The target is endolysin: MIRVLVIAAAAMLAATPTAHASPVRPDTARVERYVRAHYPEVGTIGTVRSDRLPDHPSGRACDLMVPGWDTPEGKALGDRMADDLLANAGPLGIKYVIWRQEYRTPGGVRRRMANRGNATQNHYNHVHVTTWGDQGTEAL

The starting antibody Fv, with VH and VL each numbered sequentially: VH: QITLKESGPTLVKPTQTLTLTCTVSGFSLTSNSVHWIRQPPGKALEWLGVIYIFGKKKYNAAFMSRLTITKDNSKNQVVLTMNNMDPVDTATYYCARLDRFLLVLDYWGQGTLVTVSS VL: DIQMTQSPSSLSASVGDRVTITCKASQDVRYFLAWYQQKPGKAPKLLIYDGSKRATGVPDRFSGSGYGTDFTFTISSLQPEDIATYFCQQSKTPPFTFGQGTKLEIK

All structures and binding effects described here are computed predictions rather than experimental findings.

## VH 100 and VL 30

What happens when VH Arg100Tyr and VL Arg30Ser remove two arginines? Predicted affinity falls sharply, so the starting design remains the baseline. VH Tyr100 hydrogen-bonds to target Tyr34 and Asp84 instead of Asn88, VL Ser30 gives up a salt bridge to target Glu32, and the antibody shifts. Either mutation could be responsible.

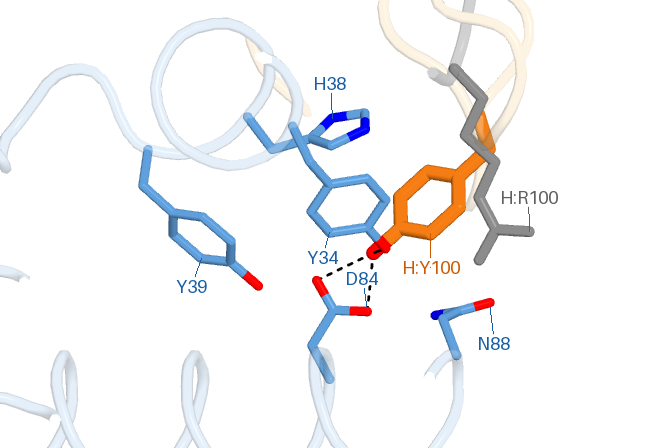
VH Arg100Tyr near target Tyr34, Asp84 and Asn88, with the old side chain gray, the new one orange and target residues blue. Only one of the repeated predictions is pictured each time, with dashes for its possible hydrogen bonds; the text follows the consensus of the predictions, so the two can differ.

## VH 56, VH 103 and VL 30

Does VL Arg30Ser fare differently alongside VH Lys56Arg and Leu103Tyr? This variant is also predicted to bind far more weakly and is dropped. It cannot be placed reliably, so its contacts are unknown. VH Leu103 lay against target Arg33, Arg36 and Ala37, where tyrosine may be too bulky.

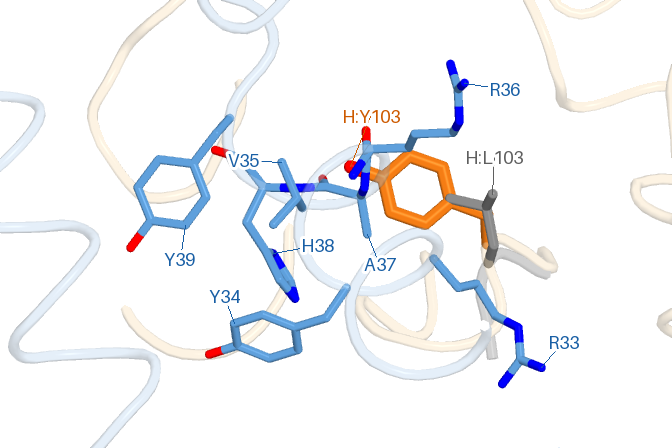
VH Leu103Tyr, overlaid on the baseline pose, near target Arg33, Arg36 and Ala37.

## VH 103 and VL 30

Do the conservative mutations VH Leu103Ile and VL Arg30Lys matter? Together they are expected to enhance affinity, and both enter the baseline. The antibody shifts, with VH Ile103 touching target His38 instead of Arg36. VL Lys30 makes no lasting contact here, but VH Arg100 trades target Asn88 for Tyr34 and a salt bridge to Asp84, which may explain the gain.

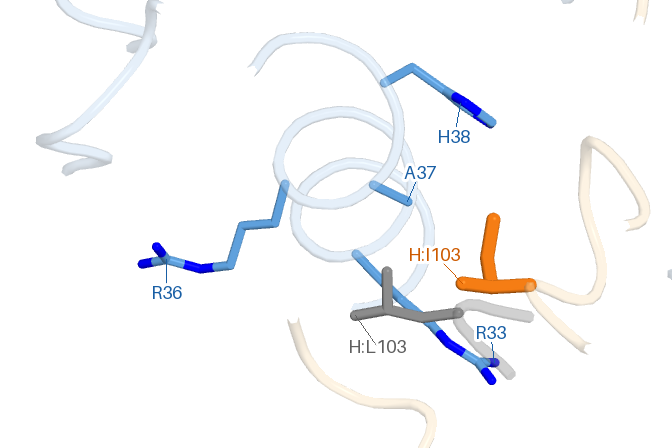
VH Leu103Ile among target Arg33, Arg36, Ala37 and His38.

## VH 54 and VL 91

How about VH Phe54Arg with VL Ser91Ala? The pair is predicted to be harmful and is discarded. Like phenylalanine, VH Arg54 lies against target Tyr39 and Arg80. It adds a salt bridge to target Glu41, but Arg80 probably repels its positive charge. VL Ala91 also lacks the hydroxyl that bonded to target Arg33.

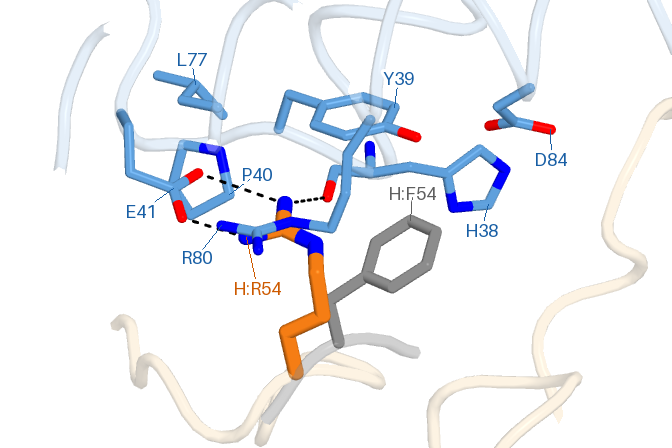
VH Phe54Arg beside target Tyr39, Glu41 and Arg80.

## VH 53 and VH 102

What follows from VH Ile53Arg and Leu102Gly? Predicted affinity rises, making this the baseline. Where isoleucine only grazed target His38, VH Arg53 rests against it, hydrogen-bonds to target Tyr34 and takes over the Asp84 salt bridge, while VH Arg100 returns to target Asn88. These gains plausibly outweigh the contacts VH 102 loses, including its backbone hydrogen bond to target Arg33.

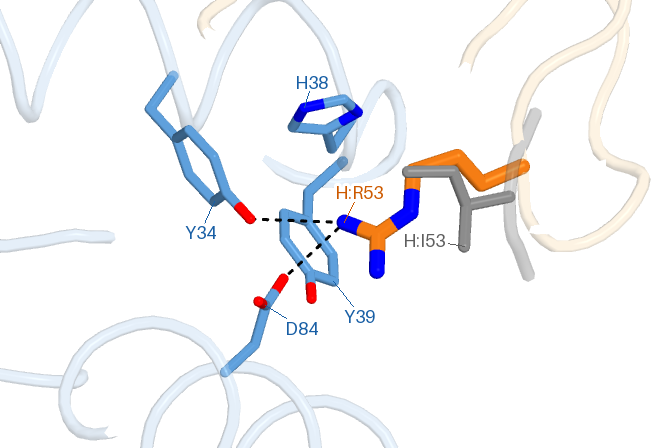
VH Ile53Arg with target Tyr34, His38 and Asp84.

## VH 56 and VL 31

Do VH Lys56Met and VL Tyr31Asn make a difference? They are predicted to be harmless but no help, and the baseline stays. VH Met56 covers target Pro40 and Glu41 as lysine did, suggesting that chain length matters more here than charge. VL 31 loses contact with target Ala29 at no evident cost.

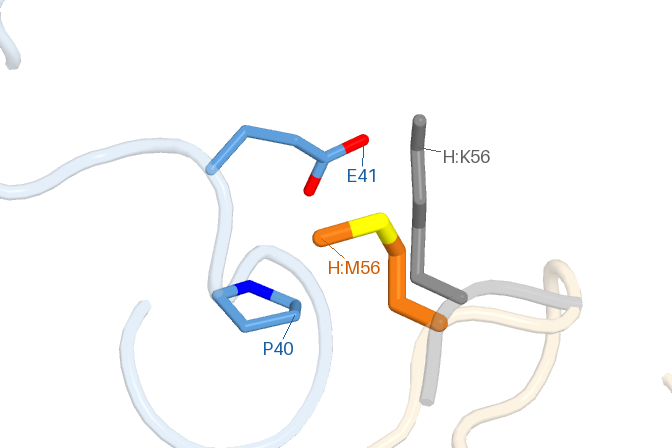
VH Lys56Met beside target Pro40 and Glu41.

## VH 31 and VH 33

What do two small mutations, VH Ser31Thr and Ser33Gly, do? They are expected to reduce affinity greatly and are not kept. VH 31 still brushes target His38, and VH 33 loses only a faint touch on target Ala37. Elsewhere, VH Tyr52 leaves target His38 amid other rearrangements, but the contacts do not clearly explain so large an effect.

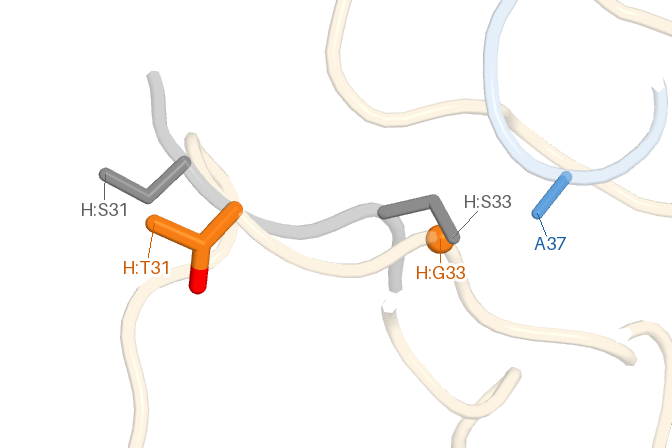
VH Ser31Thr and Ser33Gly near target Ala37.

## VH 99 and VL 32

How does VH Asp99Gly combine with VL Phe32Trp? Predicted affinity is about level, so neither is adopted. VH Gly99 loses most of aspartate's contact with target Leu140. The larger VL ring keeps target Glu32 and exchanges Arg33 for Arg36, while VH Phe101 gains target Asn88 and Leu92. The changes may simply cancel.

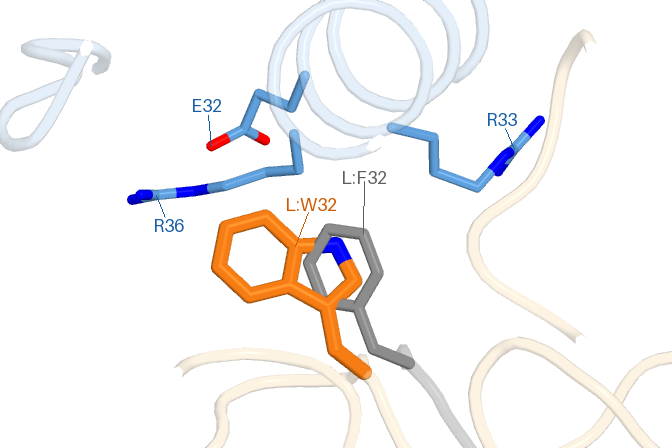
VL Phe32Trp alongside target Glu32, Arg33 and Arg36.

## VH 33, VH 53 and VH 103

What if VH Ser33Ile, Arg53Leu and Ile103Asp arrive together? The variant is predicted to bind much more weakly and is set aside. In a shifted pose, VH Ile33 reaches target His38, but VH Leu53 cannot make arginine's bonds to target Tyr34 and Asp84. VH Asp103 loses target Leu140 and meets Arg33 without a salt bridge, perhaps leaving its charge uncompensated.

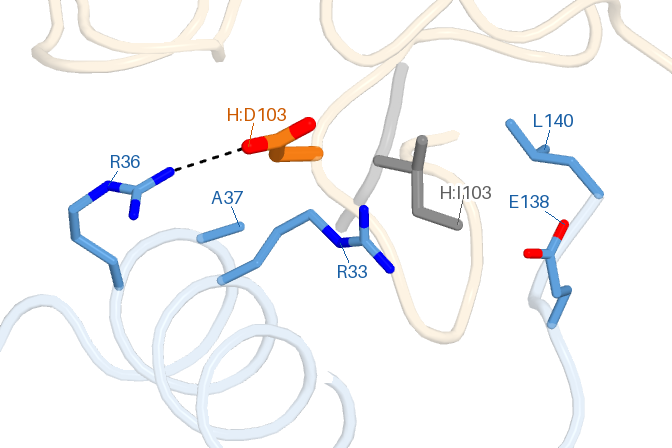
VH Ile103Asp near target Arg33, Glu138 and Leu140.

## VH 52 and VH 58

How does the interface take the added aromatic bulk of VH Tyr52Trp and Lys58Tyr? They are expected to hurt badly, and the baseline holds. VH Tyr52 spanned target Ala37, His38 and Pro40, whereas tryptophan keeps only Pro40, suggesting a poorer fit. VH 58 also loses its own contact with that proline.

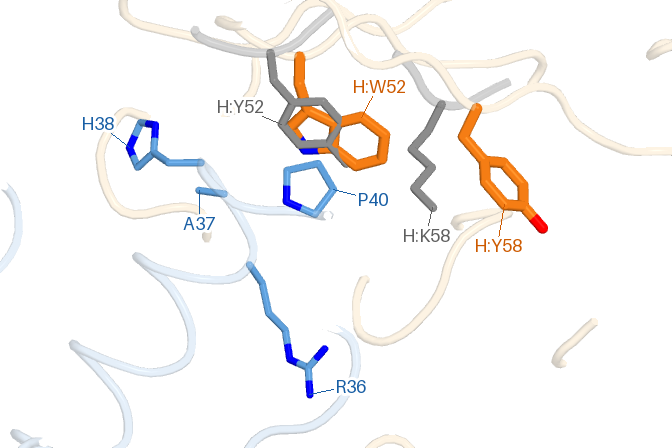
VH Tyr52Trp and Lys58Tyr around target Ala37, His38 and Pro40.

## VH 102 and VL 50

What comes of two glutamines, VH Gly102Gln and VL Asp50Gln? Predicted affinity falls steeply, and both are rejected. The antibody sits differently, with neither glutamine holding on to the target. Losing the salt bridge from VL Asp50 to target Arg33 is a plausible cause, though this variant does not isolate it.

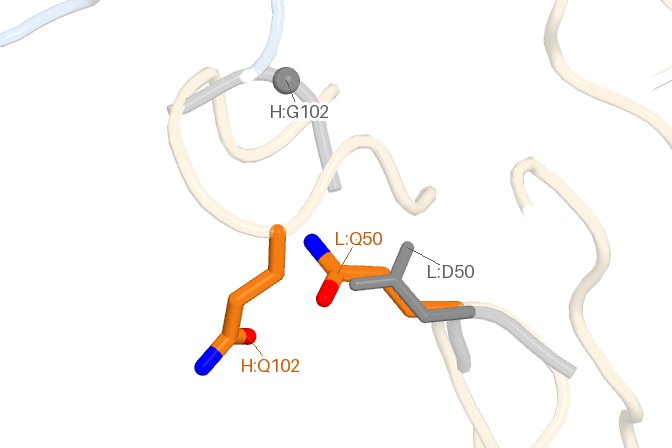
VL Asp50Gln and VH Gly102Gln, with the baseline overlaid on the new pose and no target residue near enough to draw.

## VH 53 and VH 103

What happens when VH Arg53Ile and Ile103Leu restore two starting residues? The reversal is expected to reduce affinity and is not retained. VH Leu103 regains target Arg36 and Ala37 as the antibody moves. However, VH 53 loses its bonds to target Tyr34 and Asp84, and VH Arg100 its bonds to target His38 and Asn88, suggesting that this polar network matters.

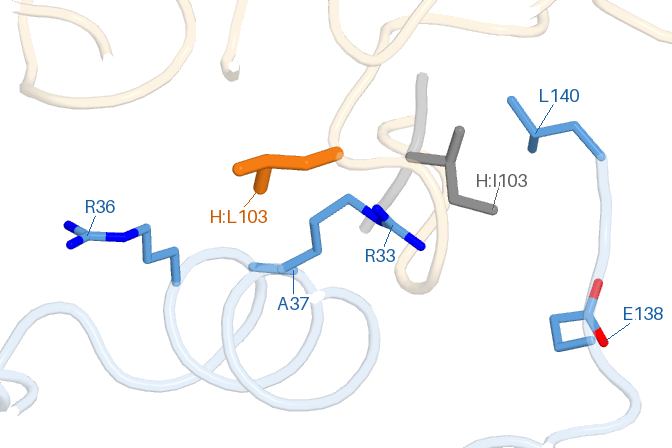
VH Ile103Leu with target Arg33, Arg36, Ala37 and Leu140.

## VH 103 and VL 31

Where do VH Ile103Gln and VL Tyr31Ile lead? The variant is predicted to bind about as tightly as the baseline, which stands. VH Gln103 stays against target Arg33 and replaces the Leu140 contact with a hydrogen bond to Glu138, apparently a fair exchange. The contact between VL 31 and target Ala29 is lost and again looks dispensable.

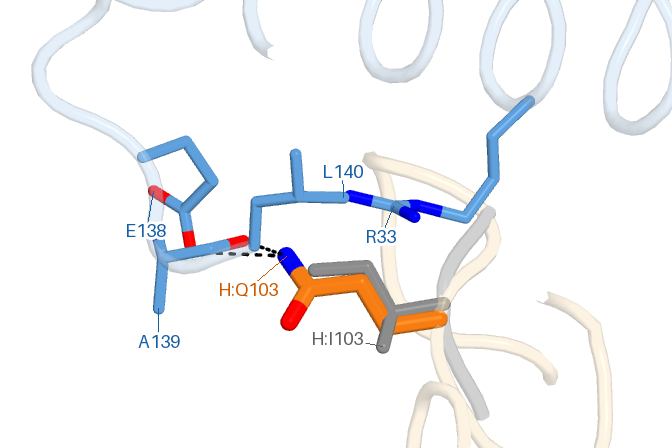
VH Ile103Gln beside target Arg33, Glu138 and Leu140.

## VH 52 and VH 103

And VH Tyr52Leu with Ile103Glu? This pair is predicted to be very harmful and is dropped. No dependable model of the complex emerges. Leucine may fail to replace the ring against target Ala37, His38 and Pro40, and glutamate, unlike glutamine, could repel target Glu138.

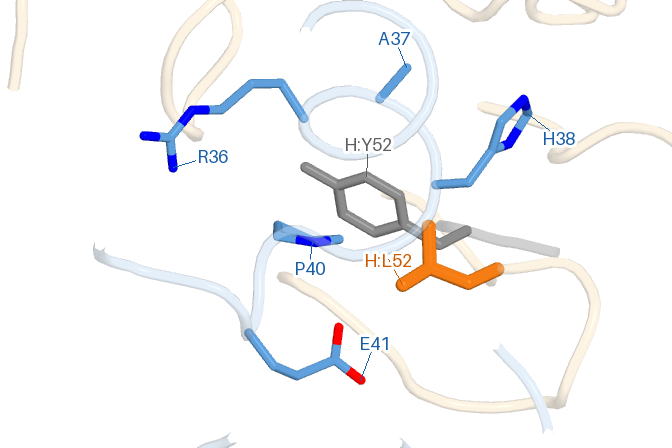
VH Tyr52Leu with target Ala37, His38 and Pro40.

## VL 32, VL 52 and VL 92

What is the effect of VL Phe32Tyr, Ser52Arg and Lys92Tyr? They are expected to help, and all join the baseline. VL Tyr92 lies against target Arg36, which lysine only skimmed, and a neutral ring probably suits that arginine better than another positive charge. VL Tyr32 keeps target Arg33 but leaves Glu32, while VL 52 has no consistent contact before or after. No single mutation can be credited.

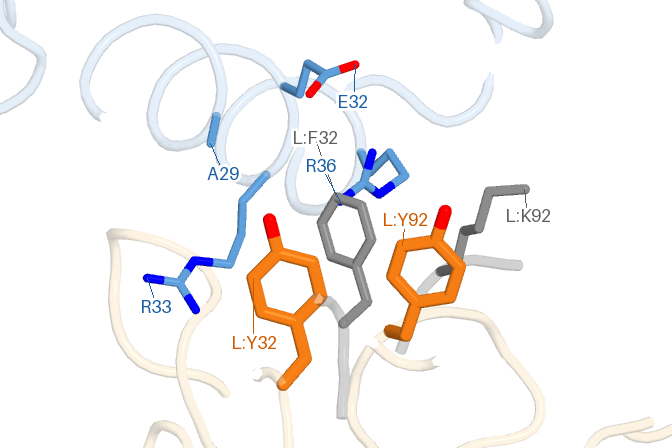
VL Phe32Tyr and Lys92Tyr near target Glu32, Arg33 and Arg36.

## What the predictions favor

The last variant is the best overall, predicted to bind far more tightly than the start. It carries VH Ile53Arg, Leu102Gly and Leu103Ile with VL Arg30Lys, Phe32Tyr, Ser52Arg and Lys92Tyr: VH: QITLKESGPTLVKPTQTLTLTCTVSGFSLTSNSVHWIRQPPGKALEWLGVIYRFGKKKYNAAFMSRLTITKDNSKNQVVLTMNNMDPVDTATYYCARLDRFGIVLDYWGQGTLVTVSS VL: DIQMTQSPSSLSASVGDRVTITCKASQDVKYYLAWYQQKPGKAPKLLIYDGRKRATGVPDRFSGSGYGTDFTFTISSLQPEDIATYFCQQSYTPPFTFGQGTKLEIK

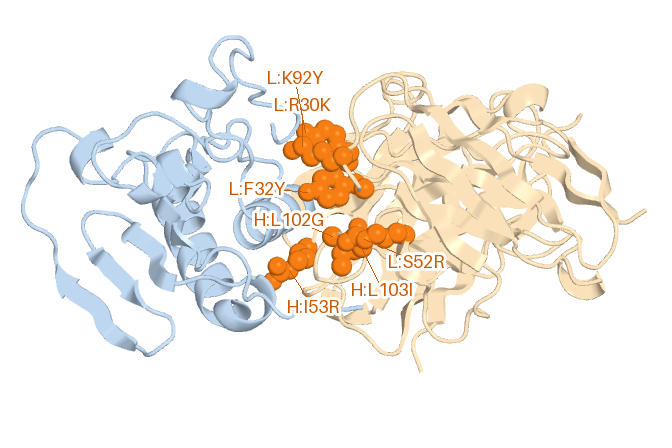
The final complex, with endolysin pale blue, the antibody pale orange and mutated side chains as orange spheres.

The predictions favor arginines at VH 53 and 100, bonding to target Tyr34, His38, Asp84 and Asn88. Aromatic rings surround them: VH Tyr52 against target Ala37, His38 and Pro40, VH Phe54 against target Tyr39 and Arg80, and VH Phe101 against target Tyr34 and Pro91. Target Arg33 is best met by VL Asp50, a ring at VL 32 and an uncharged isoleucine or glutamine at VH 103, with VL Tyr92 covering target Arg36.

Because mutations always came in groups, the warnings are tentative. The predictions argue against an acid or tyrosine at VH 103, positive charge at VH 54 and serine at VL 30, and against replacing VH Ser33, VH Tyr52, VL Asp50 or either of the two VH arginines.